# Nanobody substitutions against RNA polymerase subunit Rpo4

Target, DNA-directed RNA polymerase subunit Rpo4: MSGRKIDERPVSIPEVKDIMDNIKEQLEKIDAEEGMSHFQEITFSFVNKFVKMEARIAKKIIKFLMEKYTIEELYAINIVNINPQSVPEMRSILEKSFTGKAFSDQQLEIILEELEDIKTA

Starting nanobody (VHH): EVQLVESGGRLVRTGGSLRLSCAASGFTSSSQTMGWFRQAPGKEREVVAAINWNSGSTWHADFVKGRFTISRDNAKNTVYLQMNSLKPEDTAVYYCAASGYDRGSQRTLKYYWGQGTQVTVSS

The two are predicted to dock like this:
Amino acid sequence: MSGRKIDERPVSIPEVKDIMDNIKEQLEKIDAEEGMSHFQEITFSFVNKFVKMEARIAKKIIKFLMEKYTIEELYAINIVNINPQSVPEMRSILEKSFTGKAFSDQQLEIILEELEDIKTA
Amino acid sequence: EVQLVESGGRLVRTGGSLRLSCAASGFTSSSQTMGWFRQAPGKEREVVAAINWNSGSTWHADFVKGRFTISRDNAKNTVYLQMNSLKPEDTAVYYCAASGYDRGSQRTLKYYWGQGTQVTVSS
């Protein structure tokens, strides 16, 4: 029972969140499904597959937001998890951020463009 | 118990300089971000500058760019605000603030505030 604790390293990847939302939605549709071990295997397979493909981009975005804009880590993670496409979405995510309240609509649009550049590089 | 203690606020003349200090104590894990806010009478509290504790990256609001500089001293757990070219509009109570994860909750940032230090810039 002396294993290393790993619970403080959640994978904050928009695709992982999308997969979990889709799985949750699919479970609600099935309703009578009793195969929890089958669901666990499907969930695990999806998470492992997509985490490898997105972790690099998500980490770049988180580092970029924290270093250039001094956005707190939690909100940088929320940005990659939600993948906002508009100024109102960005404001909602950054509502309680120290620095996020100071950004103008113009600055938020620039940030959104910079995020798209990172995603396509 | 996290505590933030500001010092250094005083009366200065327009064009003068002032250095604020904020000593932090009681953190049980690394703070994510520390910063300075200010509040003038009748106005909302606004962020002035922030620093990422681990990386040392800094951010400054546009209205203070080129005049104010946030910095840190990790050995003393202290954050500074060097204020140059002061204007009467900089008159406010300046608050030190820090954000950090609650030890019992890794999903919520908690914000900690000092009691404030008065800066008055006279003509």

The site spans helices and loops. Target Phe98 meets binder Thr33, Phe37, Ala97 and Tyr111. The binder's CDR3 loop covers target Glu72 to Tyr75, while CDR2 lies against target Glu67, Tyr69, Thr99, Ala102 and Phe103. Numbering is sequential along each chain.

Nothing has been measured in the lab: every structure and effect is computed. The starting nanobody is the first running best.

## Trp59Leu and Ser99Trp

The Trp59Leu/Ser99Trp mutant's predicted affinity is far lower than the running best's. In CDR2, Trp59 rests against target Tyr69, Thr99, Ala102 and Phe103, while CDR3's Ser99 grazes target Glu72 and Phe98. The mutant cannot be placed reliably. Leucine may cover too little surface, or the new tryptophan may not fit.

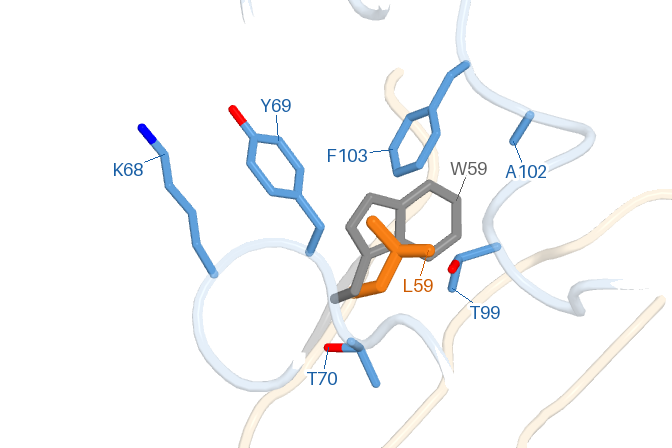
Trp59Leu overlaid on the earlier pose near target Tyr69, Thr99, Ala102 and Phe103, with the old side chain gray, the new orange and target residues blue. The close-ups each come from a single predicted structure, whose polar contacts are dashed; the description keeps to bonds found in a majority of the models.

## Asn52Ala and Trp59His

The modelled complex with Asn52Ala and Trp59His, both in CDR2, is less tight than the running best's, and its geometry is uncertain. Asn52 only brushes target Met66 and Thr70, so replacing the broad Trp59 ring with smaller, more polar histidine seems the likelier cause.

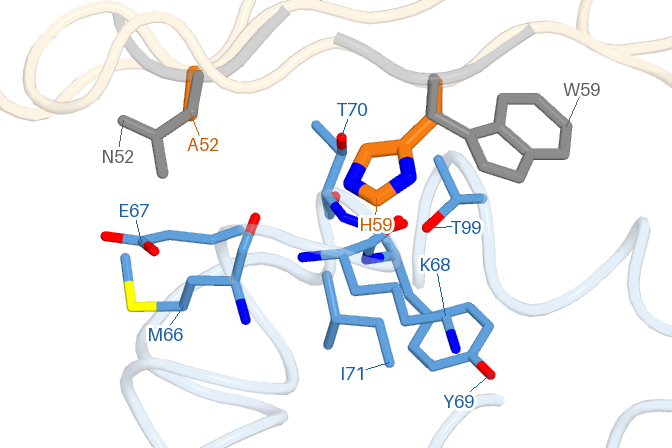
Asn52Ala and Trp59His overlaid on the earlier pose, near target Met66, Tyr69, Thr70 and Thr99.

## Thr33Val and Leu109Ile

With Thr33Val and Leu109Ile, the binder is predicted to grip better, and both carry forward. In CDR1, Val33 keeps target Phe98 and adds Thr70 and Glu72; a methyl in place of a hydroxyl may suit the aromatic neighbour. In CDR3, Ile109 keeps target Leu74 and Tyr75 but leaves Glu72, and binder Ser99 settles against target Phe98.

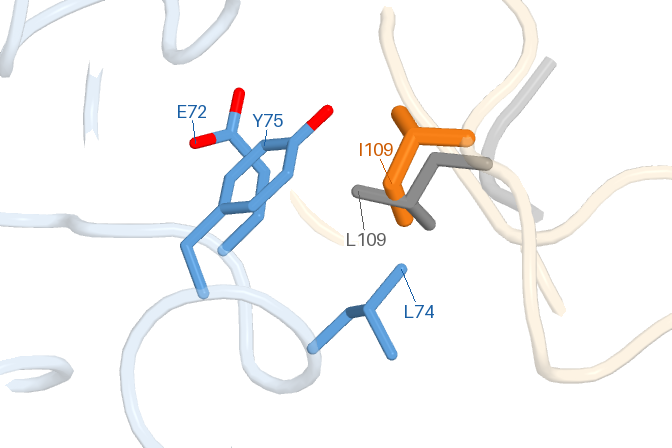
Leu109Ile beside target Glu72, Leu74 and Tyr75.

## Tyr101His and Tyr111Phe

Tyr101His and Tyr111Phe in CDR3 are expected to lower affinity sharply. Tyr101 hydrogen-bonds to target Glu73 and the Leu74 backbone, and binder Tyr111 to target Tyr75 and the Lys96 backbone. Both hydroxyls disappear, but without a dependable pose the cause remains open.

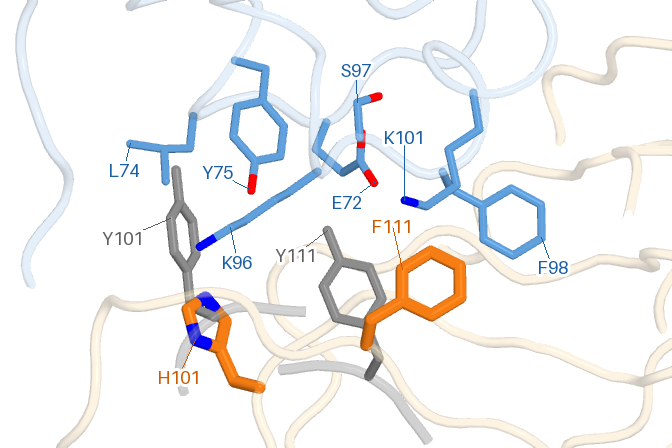
Tyr101His and Tyr111Phe with target Leu74, Tyr75, Lys96 and Phe98.

## Tyr101Asn and Ile109Tyr

For the Tyr101Asn/Ile109Tyr mutant, computed affinity declines. The short Asn101 loses tyrosine's hydrogen bonds and its packing against target Pro10 and Leu74, and binder Gln106 also leaves Pro10. Binder Tyr109 adds target Glu72, and binder Val47 and Ala50 reach target Phe98, apparently without compensating.

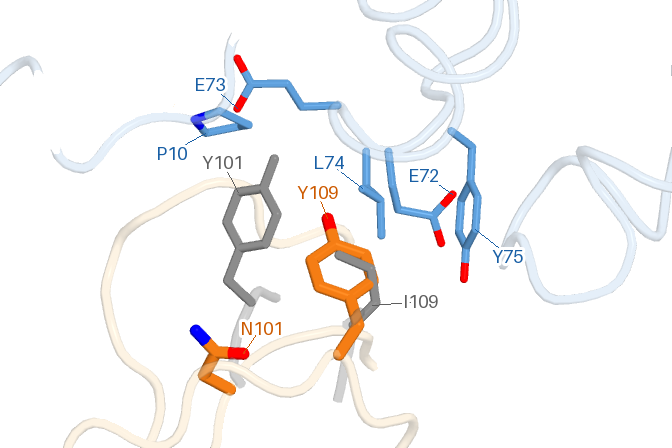
Tyr101Asn and Ile109Tyr with target Pro10 and Glu72 to Tyr75.

## Gln32Tyr and Ser57His

Predicted affinity for the Gln32Tyr/Ser57His mutant is far below the running best's. Gln32 in CDR1 skims target Glu72 and Glu73, and Ser57 in CDR2 sits against target Glu67. No trustworthy pose emerges; these positions may lack room for rings.

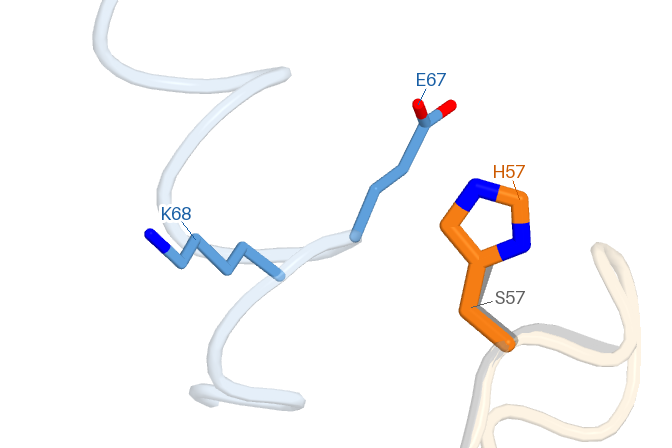
Ser57His overlaid on the earlier pose beside target Glu67 and Lys68.

## Trp53Ser, Tyr101Leu, Gln106Gly and Tyr111Gln

The modelled complex with Trp53Ser, Tyr101Leu, Gln106Gly and Tyr111Gln is about as tight as the running best's, and none carries forward. CDR2 position 53 has no stable contact either way. In CDR3, Leu101 keeps only target Leu74, Gly106 gives up target Glu8 to Pro10, and Gln111 retains target Phe98 and the Lys96 backbone bond. The tyrosine hydroxyls thus seem dispensable in this combination.

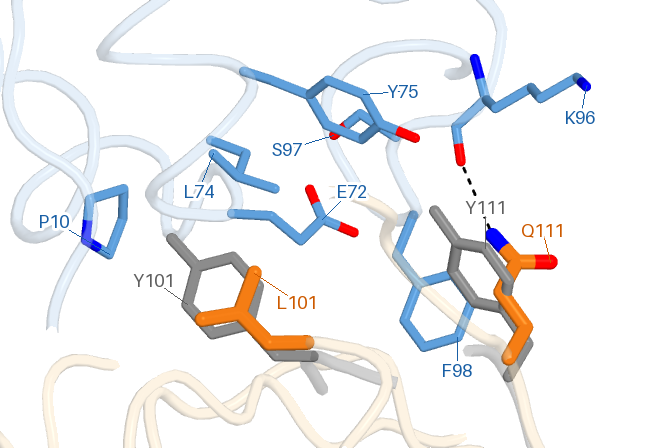
Tyr101Leu and Tyr111Gln with target Pro10, Leu74, Lys96 and Phe98.

## Ala50Val, Thr58Pro, Ile109Val and Tyr111Ile

With Ala50Val, Thr58Pro, Ile109Val and Tyr111Ile, the predicted grip is better, and all four carry forward. In CDR2, the larger Val50 adds target Phe98 and Thr99, while the backbones of binder Pro58 and Ser57 hydrogen-bond to target Thr70, which binder Val33 releases. In CDR3, Val109 keeps target Leu74 and Tyr75, and Ile111 keeps only target Phe98. The CDR2 gains may outweigh Tyr111's lost hydrogen bonds, though no substitution is isolated.

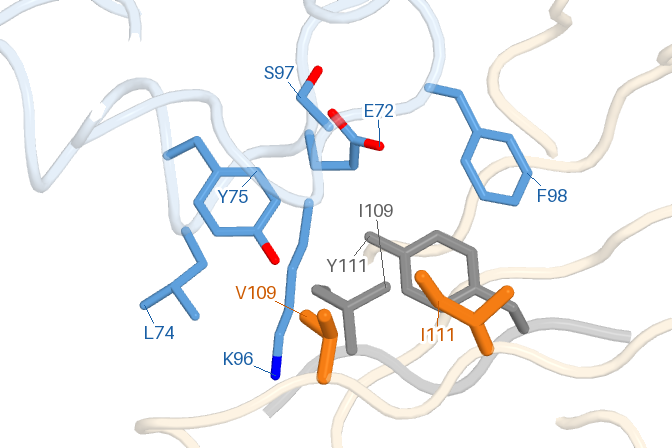
Ile109Val and Tyr111Ile with target Leu74, Tyr75, Lys96 and Phe98.

## Gly35Lys and Ile51Leu

Gly35Lys in CDR1 and Ile51Leu in CDR2 are expected to lower affinity greatly. Gly35 lies just within reach of target Phe98, whereas Lys35 hydrogen-bonds to target Thr70 and the Glu67 and Lys68 backbones in a different pose. Binder position 51 loses a marginal contact with target Thr70. A long, charged side chain probably cannot fit beside Phe98.

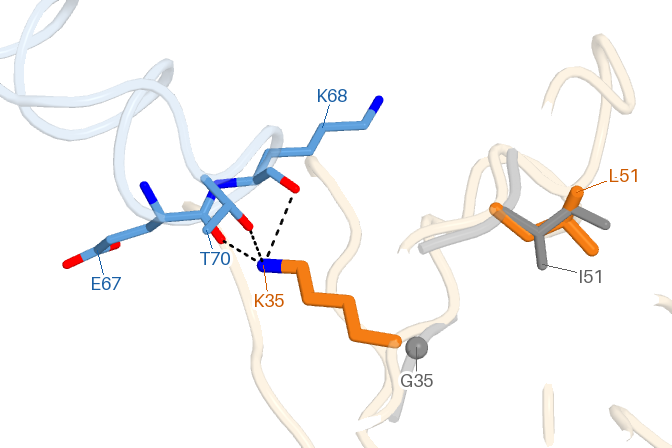
Gly35Lys and Ile51Leu near target Glu67, Lys68 and Thr70, with the old binder overlaid on the new pose.

## Val50Ala and Ser99Ala

For the Val50Ala/Ser99Ala mutant, predicted affinity declines steeply. Both original residues touch target Phe98, and binder Val50 also meets target Thr70 and Thr99. Trimming both may loosen this packing, but the mutant has no reliable pose to confirm it.

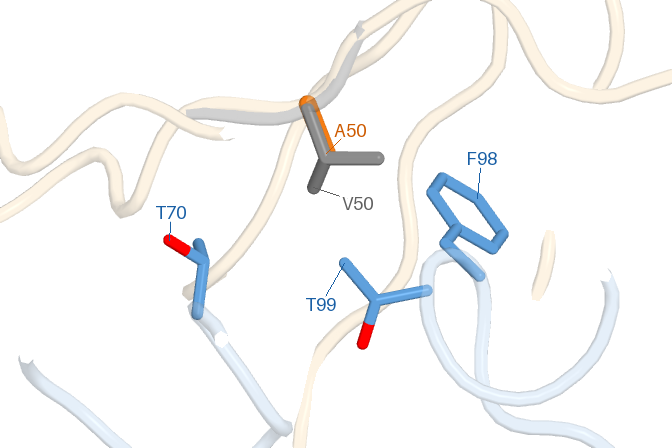
Val50Ala overlaid on the earlier pose near target Thr70, Phe98 and Thr99.

## Asn52His and Val109Pro

The Asn52His/Val109Pro mutant's computed affinity is much lower than the running best's. His52 leans on target Met66, but binder Pro109 loses target Tyr75, and binder Tyr101 loses its bond to target Glu73 and its packing against Leu74. Proline's constrained backbone may distort CDR3.

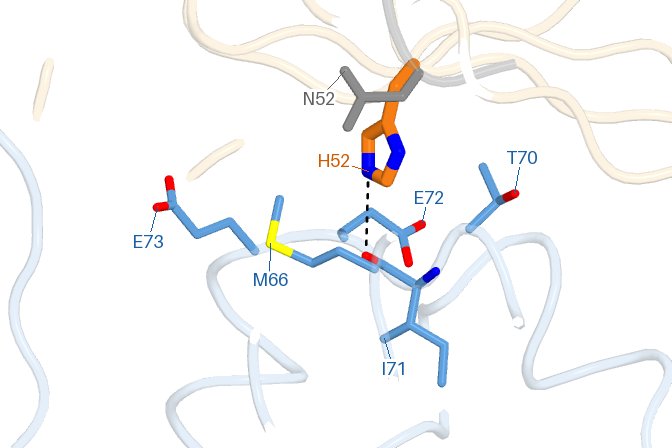
Asn52His beside target Met66 and Thr70 to Glu73.

## Phe27Met and Val50Ala

The modelled complex with Phe27Met and Val50Ala is tighter than the running best's, and both carry forward. CDR1 position 27 makes no lasting contact before or after, and binder Ala50 loses target Thr99. Binder Val33 gains target Thr70, framework Val47 gains target Phe98, and binder Asn52 bonds to the target's Met66 backbone. Meanwhile, CDR2's backbone bonds to Thr70 disappear, and binder Ser99 leaves Phe98.

These mixed changes do not clearly explain the gain. Since Ala50 is tolerated here, the Val50Ala/Ser99Ala decline probably involves losing Ser99.

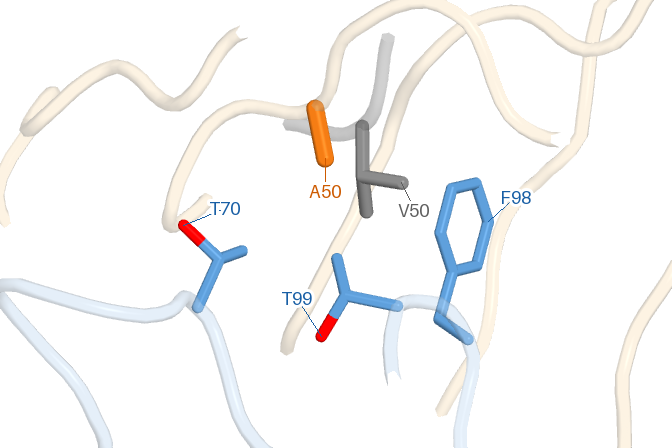
Val50Ala beside target Thr70, Phe98 and Thr99.

## Val33Met, Pro58Thr, Thr108Tyr and Val109Met

With Val33Met, Pro58Thr, Thr108Tyr and Val109Met, the binder is predicted to grip far worse. Both methionines keep the valines' partners, and CDR3 position 108 still only grazes target Leu74. Binder Thr58 and Ser57 gain hydrogen bonds to target Thr70, but binder Ala50 loses that residue and Val47 loses target Phe98 and Ala102. The longer side chains may prop the surfaces apart.

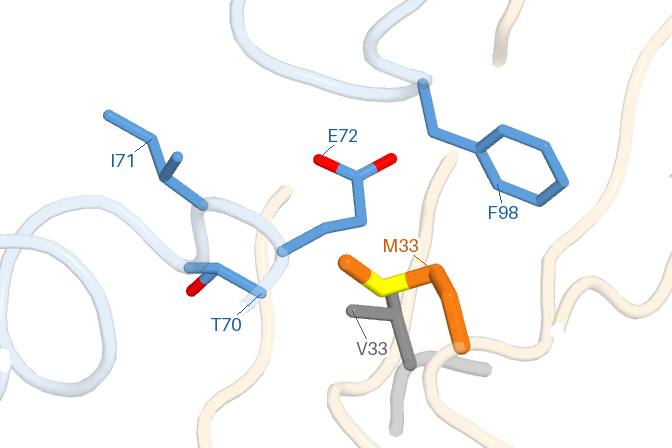
Val33Met beside target Thr70, Glu72 and Phe98.

## Asn52Leu and Val109Tyr

Asn52Leu and Val109Tyr are expected to lower affinity substantially. Nonpolar Leu52 trades the bond to the target's Met66 backbone for packing against Met66, Glu67 and Thr70. Binder Tyr109 loses target Tyr75, and binder Gln32, Val47 and Ala50 lose target Glu73, Ala102 and Thr70, respectively. Lost polar pairing and added bulk could both contribute.

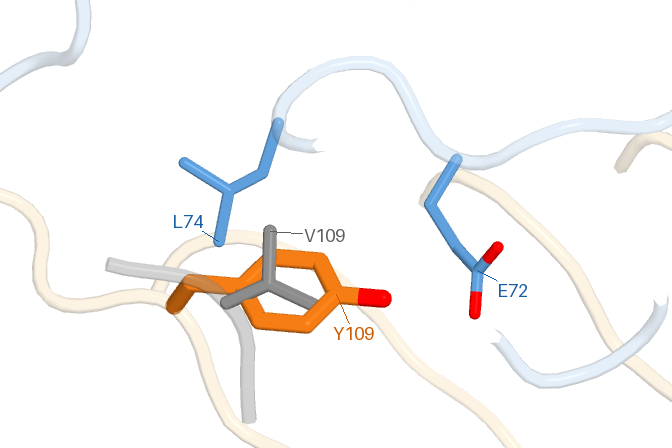
Val109Tyr near target Glu72 and Leu74, with the old binder overlaid on the new pose.

## Tyr101Trp and Arg103Trp

For the Tyr101Trp/Arg103Trp mutant, predicted affinity falls sharply. In CDR3, Trp101 keeps target Pro10 and Leu74 but loses tyrosine's hydrogen bonds, while Trp103 reaches target Glu8 where arginine has no regular partner. Binder Val47 loses target Ala102, and binder Gln106 loses target Pro10. The tolerated Leu101 also lacks those bonds, so bulk is a plausible cause.

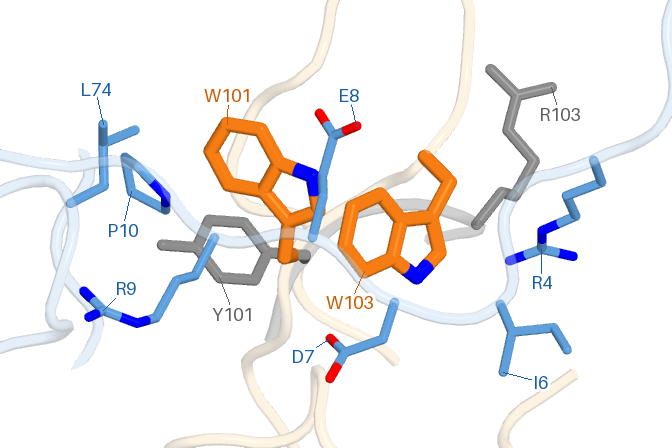
Tyr101Trp and Arg103Trp with target Glu8, Pro10 and Leu74.

## The resulting design

The overall best differs from the start by Phe27Met, Thr33Val, Thr58Pro, Leu109Val and Tyr111Ile, and is predicted to bind far better.

Its sequence: EVQLVESGGRLVRTGGSLRLSCAASGMTSSSQVMGWFRQAPGKEREVVAAINWNSGSPWHADFVKGRFTISRDNAKNTVYLQMNSLKPEDTAVYYCAASGYDRGSQRTVKIYWGQGTQVTVSS

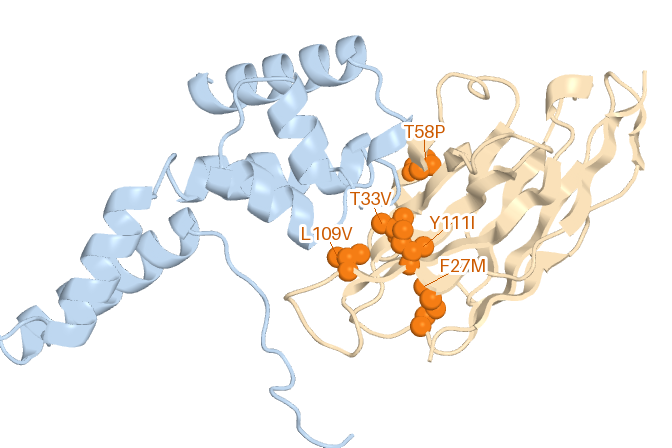
The whole final complex, with the target pale blue, the binder pale orange and side chains that differ from the start as orange spheres.

## What Rpo4 wants from a binder

The predictions favor a close nonpolar lining around target Phe98, supplied by binder Val33, Phe37, Val47, Ala50 and Ala97. They also favor the broad ring of binder Trp59 across target Tyr69, Thr99, Ala102 and Phe103, and a compact, branched residue at binder position 109 against target Leu74 and Tyr75.

Binder position 101 appears to need packing against target Leu74, from tyrosine or, in one combination, leucine. Small polar residues look worth keeping at binder positions 52, 57 and 99, where Asn52 bonds to the target's Met66 backbone and Ser99 to target Glu72. Binder position 111 need not be aromatic.

The predictions disfavor shrinking binder Trp59 or introducing lysine at 35, methionine at 33, tryptophan at 99, 101 or 103, rings at 32 or 57, or proline, methionine or tyrosine at 109. Every mutant combines substitutions, so these single-position preferences remain inferences.